The starting design is a 117-residue nanobody that the model cannot place with any confidence on its target, immunity protein 26 of a polymorphic toxin system from Bacteroidota. Structures and binding changes alike are computed from predicted interfaces, not measured. Numbering runs sequentially along each chain, with no antibody scheme.

Target: MIKSQLILDIFDLIFEDFEFEERLRHQIPFLKEGKTEHSTIGLFVYFDAERGIEKYKIPTENIETKDINGNAIERIDGVHLKNSELKILADINVHIKAGIIDCVEIWNMINDYPTTEPSKYELEQVWVKSKKRKLIRD

Starting nanobody: EVQLVESGGGLVQTGGSLRLSCTASGSLSSFLFMGWYRQVPGTQYELVAGITISGYPYYEDSVKGRFTISRDNAKNTLYLQMNSLKPEDTGMYYCAGRQFDESSLSWGQGTQVTVSS

Predicted starting complex, target first:
């Protein structure tokens, strides 16, 4: 069970209008927060998947990208995290591995990222044809 | 190690235009994000404009409508078109980017932009 409200809010916004949105949303109840890897400018939150998630696997050919070395990278982006008091303007990626949600990556474009998850924030959809939804936690 | 090299800075009159270029030694597709930062000496770097690998542009409020960020994957180059320049746009401009699986930005050497009255 995912306990972070920030992660749940990210999923609410970032999967909207994605081709396999409904399947990805059905994966969420099968995810548990696992290891968090901190960096100076951000973090990765990895998930452990419970049995049964495999029926909601997605095809990955539409999101596959390759790095400079030719390795497949599968991710969904398009949401920004903002908190001006903490100097946060962060880009967010949801990484997919073998059709399953693998981790959430948050990285701050303007400063170091705090080691404690912010409880106050704004999330915004930023892709061109999005509804530009904002989600605010005060 | 990927290197970023800026060019296109210089001296220009108020109201003028410049186009900054940033060429990468590797493919631009290796960058999750690229941006133009500027610094007034003794201060933090300020993100002026940025673009994600999916092509979503960002602009700091003071440059919206005047500056345009773009990239040309065929030329392996990031651009910043700077129009209607003001003296307050004066500063050192850096190209910076974040590669996949990196925990920090890679930075160029900088190019000076000076806007005279």
């Amino acid at each position: 069970m995912i306990k972070s409200q920030l992660i749940l809010d990210i999923f609410d916004l970032i999967f909207e209008d994605f081709e396999f949105e409904e399947r990805l949303r059905h994966q969420i109840p099968f995810l548990k927060e696992g290891k968090t890897e901190h960096s100076t400018i951000g973090l990765f939150v990895y998930f452990d998947a419970e049995r049964g998630i495999e029926k909601y696997k997605i095809p990955t050919e539409n999101i596959e990208t390759k790095d400079i070395n030719g390795n497949a990278i599968e991710r969904i982006d398009g949401v920004h995290l903002k908190n001006s008091e903490l100097k946060i303007l962060a880009d967010i990626n949801v990484h997919i591995k073998a059709g399953i949600i693998d981790c959430v990556e948050i990285w701050n474009m303007i400063n170091d990222y705090p080691t404690t998850e912010p409880s106050k924030y704004e999330l915004e959809q930023v892709w061109v044809k999005s509804k530009k939804r904002k989600l605010i936690r005060d | 190690e990927v290197q970023l090299v800026e060019s296109g800075g210089g001296l220009v009159q108020t109201g003028g235009s410049l186009r900054l270029s940033c060429t990468a030694s590797g493919s631009l597709s290796s960058f999750l994000f690229m941006g133009w930062y500027r610094q007034v000496p003794g201060t933090q770097y300020e993100l002026v404009a940025g673009i994600t690998i999916s092509g979503y542009p960002y602009y700091e409020d003071s440059v919206k409508g005047r500056f345009t960020i773009s990239r040309d994957n065929a030329k392996n180059t990031l651009y910043l078109q700077m129009n209607s320049l003001k003296p307050e746009d004066t500063g050192m401009y850096y190209c910076a980017g974040r590669q996949f699986d990196e925990s920090s930005l890679s930075w160029g050497q900088g190019t000076q932009v000076t806007v005279s009255s």

Each mutant is built on and compared with the reference, the best design so far.

S29T, in CDR1, leaves predicted affinity essentially unchanged. The threonine, one methyl group larger than serine, only grazes the target's Ile68. The starting design remains the reference.

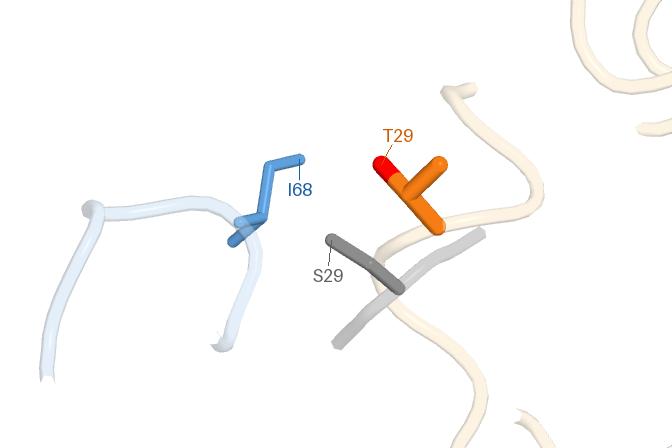
S29T near the target's Ile68, with the old side chain gray, the new one orange and target residues blue, as in all close-ups. These views use one predicted model apiece and draw its polar contacts as dashes; some don't hold up in repeat predictions, and the text doesn't count them.

Y58N in CDR2, with S103D and L105Q in CDR3, gives a predicted loss. The pose is still uncertain, so no contact can explain it, and the changes are dropped.

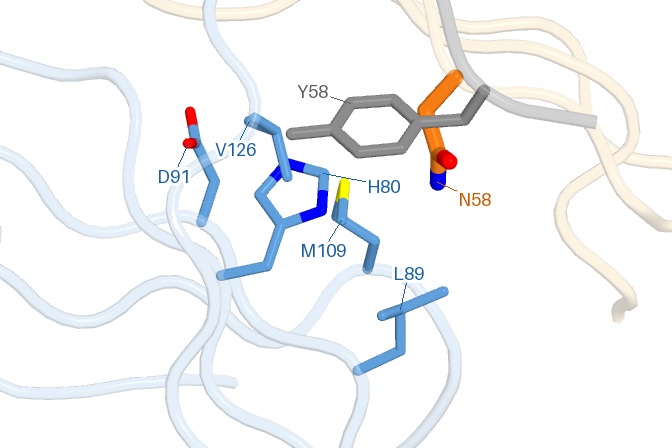
Y58N with the target's His80, Leu89, Asp91, Met109 and Val126.

Y58Q alone is predicted to boost binding. Where the tyrosine had no reliable placement, glutamine hydrogen-bonds to the target's His80 and lies against both that ring and Leu89. A flexible, neutral amide plausibly suits this partly polar, partly greasy patch. This mutant becomes the reference.

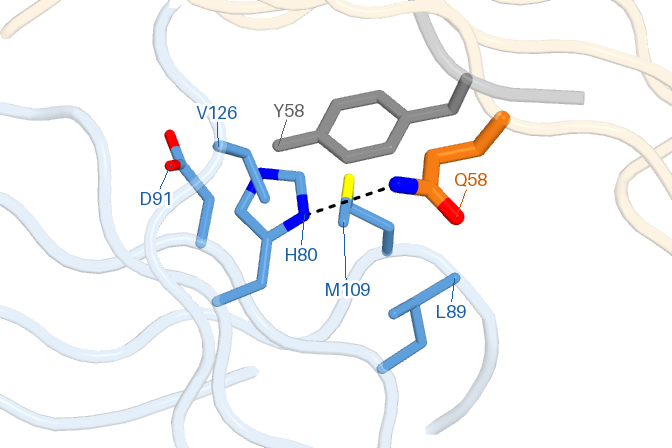
Y58Q with the target's His80, Leu89, Asp91, Met109 and Val126.

With T52W, in CDR2, predicted affinity falls sharply. Thr52 only brushed the target's Asp91, and with tryptophan there the pose becomes uncertain. The indole may be too bulky for a spot beside a carboxylate. Threonine stays.

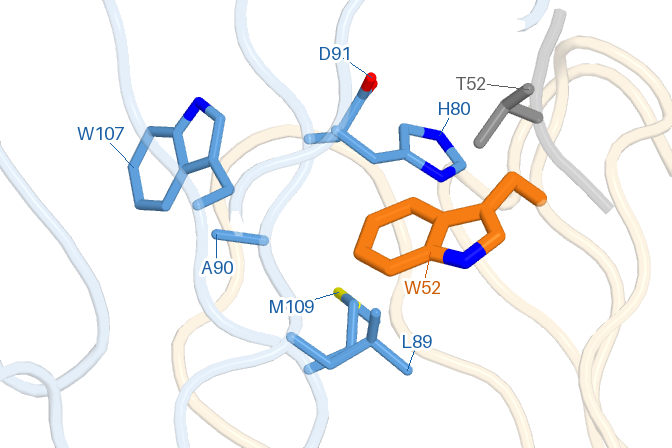
T52W with the target's His80, Leu89, Asp91, Trp107 and Met109.

S54T and Y56K in CDR2, plus D101L in CDR3, bring a large predicted loss and are discarded. In the reference, Ser54 hydrogen-bonds to the target's Asp77 and Tyr56 rests on its Val126, while Asp101 has no consistent partner. The mutant cannot be placed reliably; disturbing those CDR2 contacts is a possible cause.

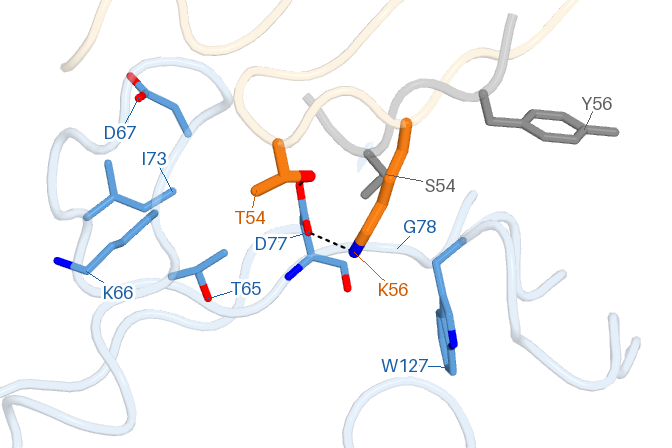
Y56K and S54T with target residues including Asp77, Gly78 and Trp127.

S103I is expected to make a much stronger binder. Serine only skimmed the target's Ser39 and Ile41, whereas isoleucine settles against Ser39, Gly42 and Phe44. A glycine leaves room on a strand's surface, and a branched hydrocarbon probably fills it well beside the phenyl ring. The binder's Tyr56 also gains a backbone-to-backbone hydrogen bond with the target's Val126 and a contact with Lys132, although Gln58 lets go of the target's His80 and Leu89. Ile103 is carried forward.

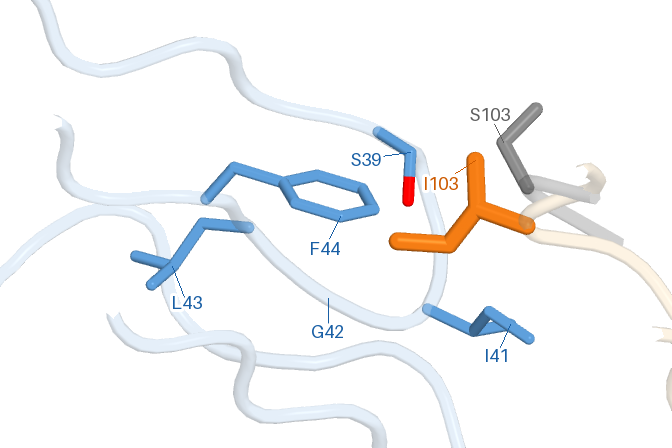
S103I with the target's Ser39, Ile41, Gly42, Leu43 and Phe44.

F33W, T52K and R98K, one in each CDR, together yield a predicted gain and become the reference. Trp33 covers the target's Trp107 and Met109 as phenylalanine did, and Lys98 preserves arginine's salt bridge to the target's Glu105 and contact with Trp107. The new chemistry is at 52: threonine merely leaned on the target's Asp91, but lysine forms a salt bridge with it and hydrogen-bonds to His80. That is an appealing explanation, though the changes are not separated and the pose shifts. Among other adjustments, the binder's Ser54 loses its bond to Asp77, while the backbone of Ile103 gains one to Ser39.

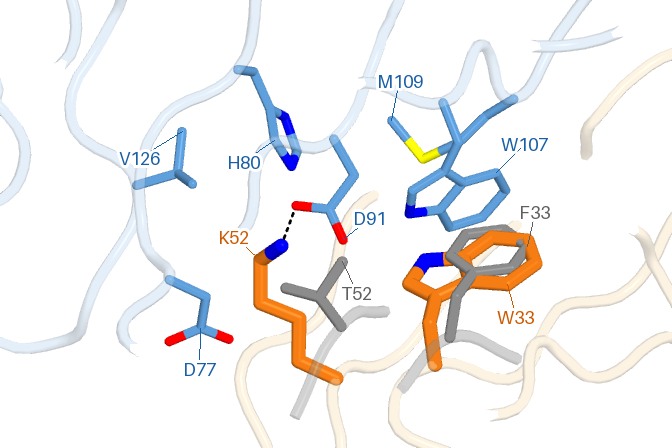
T52K and F33W with the target's Asp77, His80, Asp91, Trp107, Met109 and Val126.

Combining K52V, Y56H and L105R is predicted to diminish binding. Valine cannot reproduce lysine's bonds to the target's Asp91 and His80, and histidine gives up tyrosine's hold on the target's Val126, Trp127 and Val128. Arg105 trades leucine's contact with the target's Trp107 for Ile41 and the backbone of Asn108. New framework hydrogen bonds apparently do not compensate, and the reference stands.

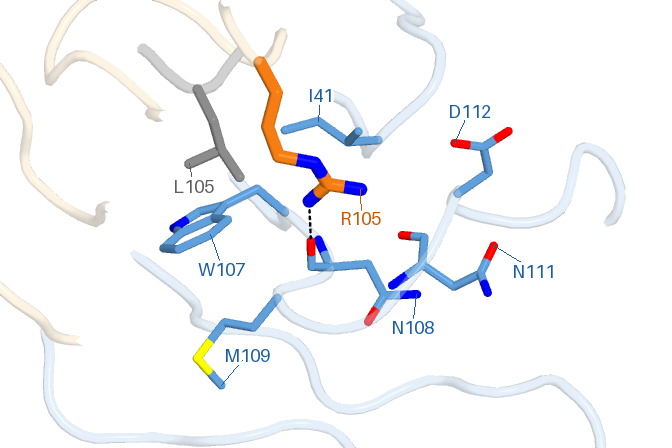
L105R with target residues including Ile41, Trp107 and Asn108.

For L32H, W33Y and I103F, the predicted loss is large. His32 touches the target's Trp107 where leucine touched Arg75, and Tyr33 keeps tryptophan's partners. Phe103 retains the target's Ser39 and Phe44 and reaches Glu37, but loses Ile41, Gly42, Leu43 and Glu105, all of which isoleucine touches in the reference. A rigid ring may fit this patch poorly, though the other changes could contribute. None is kept.

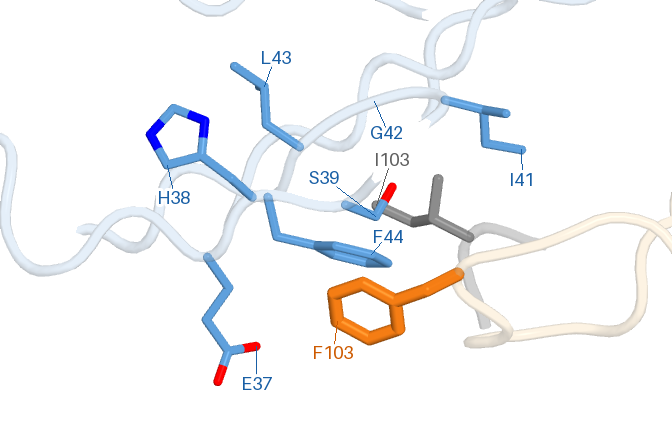
I103F with the target's Glu37, His38, Ser39 and Ile41 through Phe44.

W33M lowers predicted affinity and is set aside. Methionine still meets the target's Trp107 and Met109, but the binder's Tyr56 loses its bond to the Val126 backbone and its contacts with Trp127 and Val128. The broad indole may support the surrounding interface in a way that a flexible chain cannot.

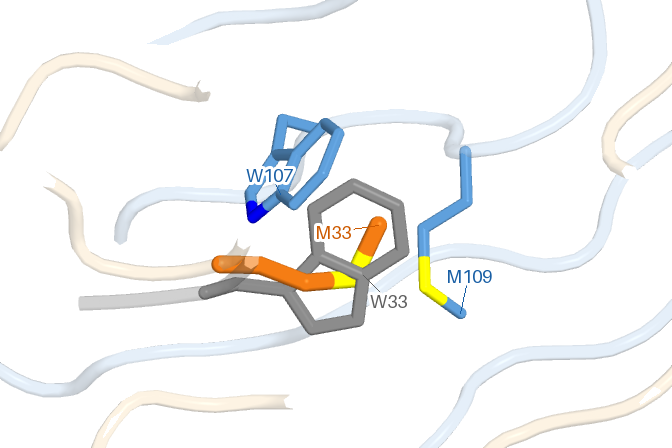
W33M with the target's Trp107 and Met109.

The mutant carrying W33Y, Y56N and P57T is expected to be a weaker binder. Tyr33 again keeps the same partners, and neither proline nor threonine at 57 engages the target. Asn56 preserves the hydrogen bond to the target's Val126 backbone but loses the ring's packing against Val126, Trp127 and Val128, which hints that the bond alone is not enough. The reference is unchanged.

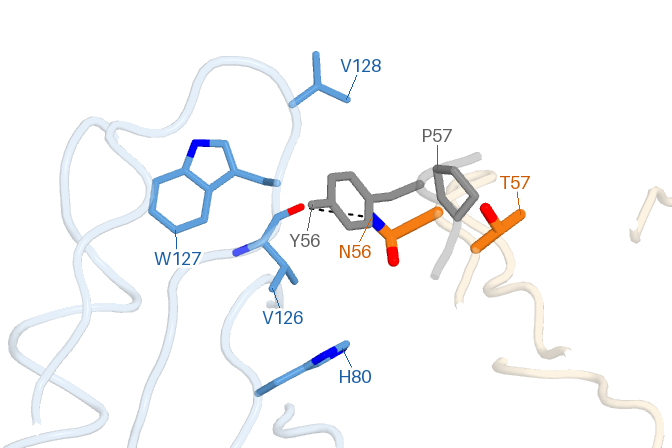
Y56N and P57T with the target's His80, Val126, Trp127 and Val128.

K98Q, F100Y and I103M, all in CDR3, send predicted affinity steeply down, and the pose is no longer dependable. Neutral glutamine cannot replace lysine's salt bridge to the target's Glu105. The other changes alter the ring lying against the target's Arg75 and the branched side chain on its Ser39 to Phe44 stretch. Any of these could matter, and all are rejected.

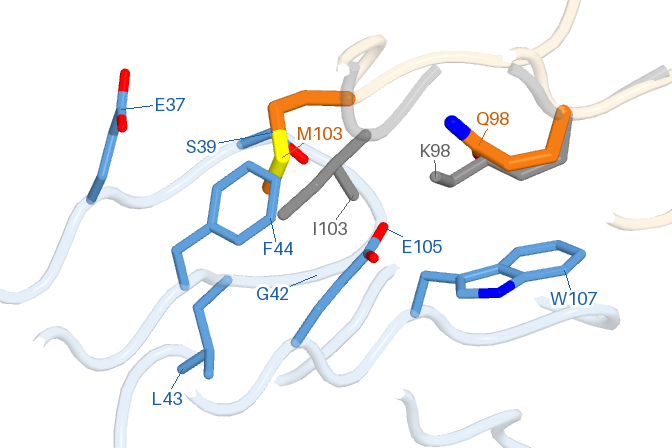
I103M and K98Q laid onto the reference pose, with target residues including Ser39, Phe44, Glu105 and Trp107.

Q58K with D101Q is predicted to diminish binding greatly. Lysine meets the target's Leu89 where glutamine met Met109, while residue 101 just skims the target's Phe44 either way. The binder's Tyr56 slips off Trp127 and Val128, and its Ile103 off Ile41. An unpaired charge beside a leucine may be costly, but the contacts hardly account for so large a drop. Neither change is retained.

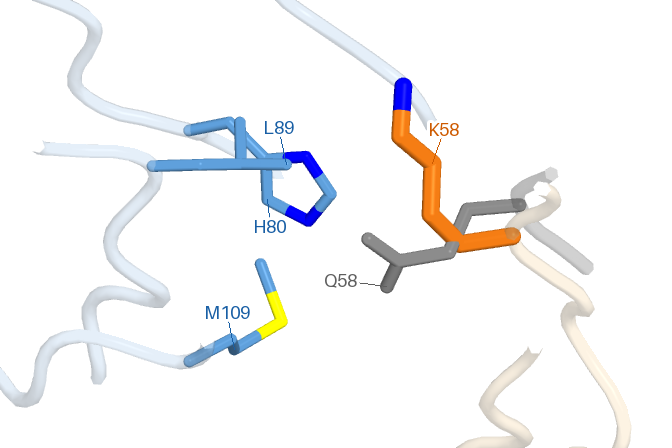
Q58K with the target's His80, Leu89 and Met109.

Pairing S30R in CDR1 with P57T in CDR2 produces a predicted gain. Neither position touches the target consistently, before or after, so direct contacts do not explain it. The neighbors do rearrange: Leu32 reaches the target's Trp107, Gln58 reaches Leu89, and Tyr56 picks up His80 while losing Trp127, Val128 and its bond to Val126. An effect on loop shape is possible. This is the new reference.

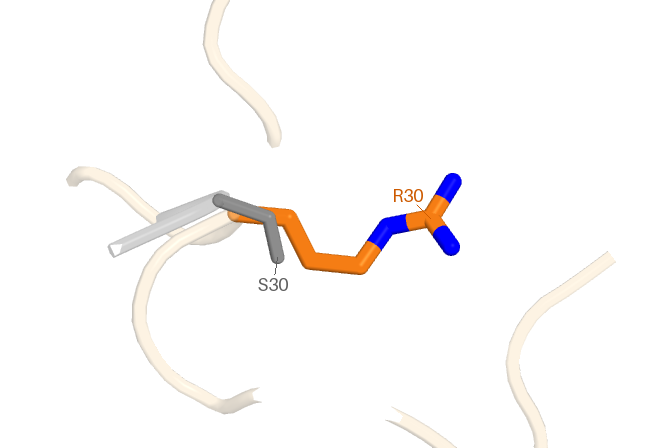
S30R, with no target residue close enough to be drawn.

With L32D, D101V and S104G, predicted affinity rises, and all three are kept. Asp32 exchanges leucine's contact with the target's Trp107 for a salt bridge to Arg75. Val101 lightly touches the target's Phe44, Ile73 and His95, where aspartate had no regular partner, and Gly104 grazes Ile41 as serine did. The pose shifts: the binder's Lys52 gains a salt bridge to Asp77 but loses its bond to His80, and framework Leu47 meets the target's Met109. Asp32 also lies near the target's Asp77, and Lys52 near its Arg75, so the new attractions presumably outweigh some like-charge repulsion.

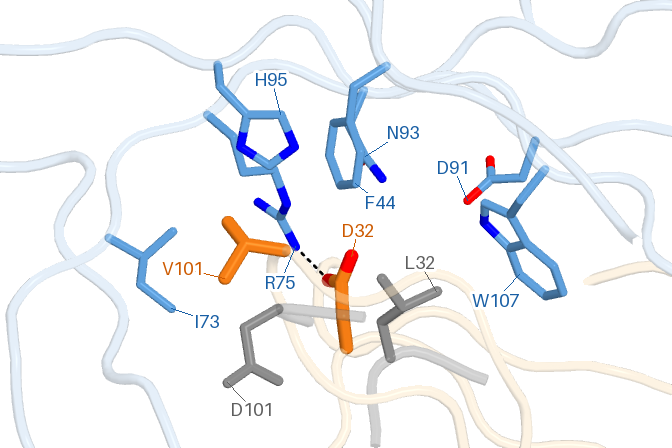
L32D and D101V with target residues including Phe44, Ile73, Arg75, His95 and Trp107.

I53P, in CDR2, results in a predicted loss. Isoleucine only brushed the target's Arg75, and proline makes no lasting contact. The pose shifts, adding framework hydrogen bonds to the target's Lys87 and Asn111 but pulling the binder's Leu47 off Met109. Proline's constrained backbone may reshape the loop, so the cost is probably indirect. Isoleucine stays.

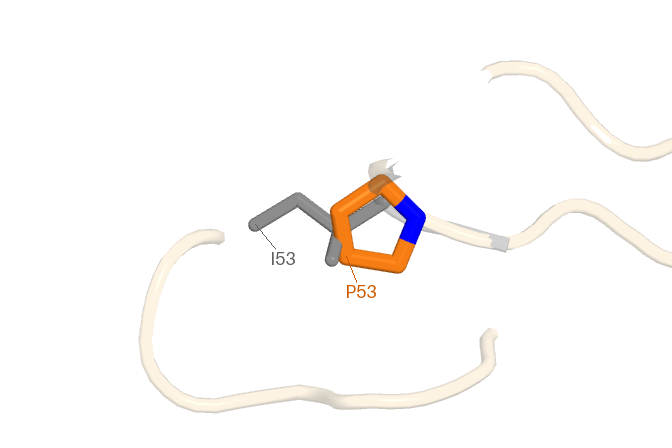
I53P, with the old binder laid onto the new pose and no target residue close enough to be drawn.

The best design overall therefore carries S30R, L32D, F33W, T52K, P57T, Y58Q, R98K, D101V, S103I and S104G. It has a confidently modelled interface and is expected to be a far stronger binder than the start.

Final nanobody: EVQLVESGGGLVQTGGSLRLSCTASGSLSRFDWMGWYRQVPGTQYELVAGIKISGYTQYEDSVKGRFTISRDNAKNTLYLQMNSLKPEDTGMYYCAGKQFVEIGLSWGQGTQVTVSS

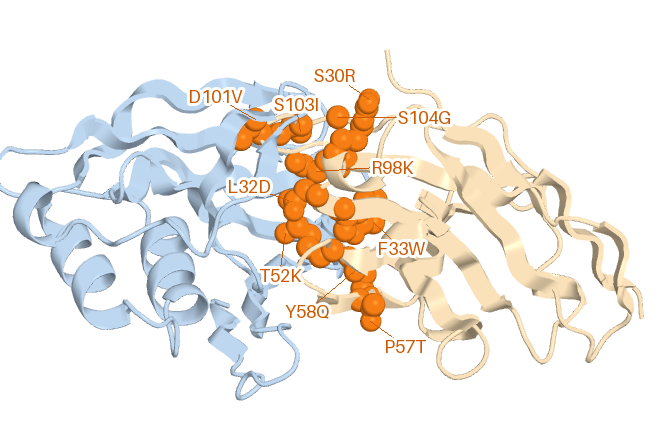
The final complex, with the target pale blue, the binder pale orange and side chains that differ from the start as orange spheres.

On this target, the predictions favor nonpolar cover for the exposed strands, combined with matched charges. The clearest preferences, each supported by a single change, are isoleucine at binder position 103, over the target's Ser39 to Phe44; tryptophan over methionine at 33, against Trp107 and Met109; and glutamine over tyrosine at 58, beside His80. In the final model, the binder's Tyr56 spreads across the target's Asp77, Gly78, His80, Val126 and Trp127 and hydrogen-bonds to Asp91. Further packing comes from Phe100 on the target's Thr65 and Ile73, Leu105 on its Trp107, and framework Leu47 on its Met109 and Ile110.

The favored charges, inferred from combined changes, are lysine at 52 for the target's Asp77 and Asp91, a basic residue at 98 for its Glu105, and aspartate at 32 for its Arg75. The predictions argue against tryptophan at 52 and proline at 53. Less certainly, since other changes came along, they also disfavor replacing Tyr56 or Ile103, neutralizing Lys52 or Lys98, and putting lysine at 58.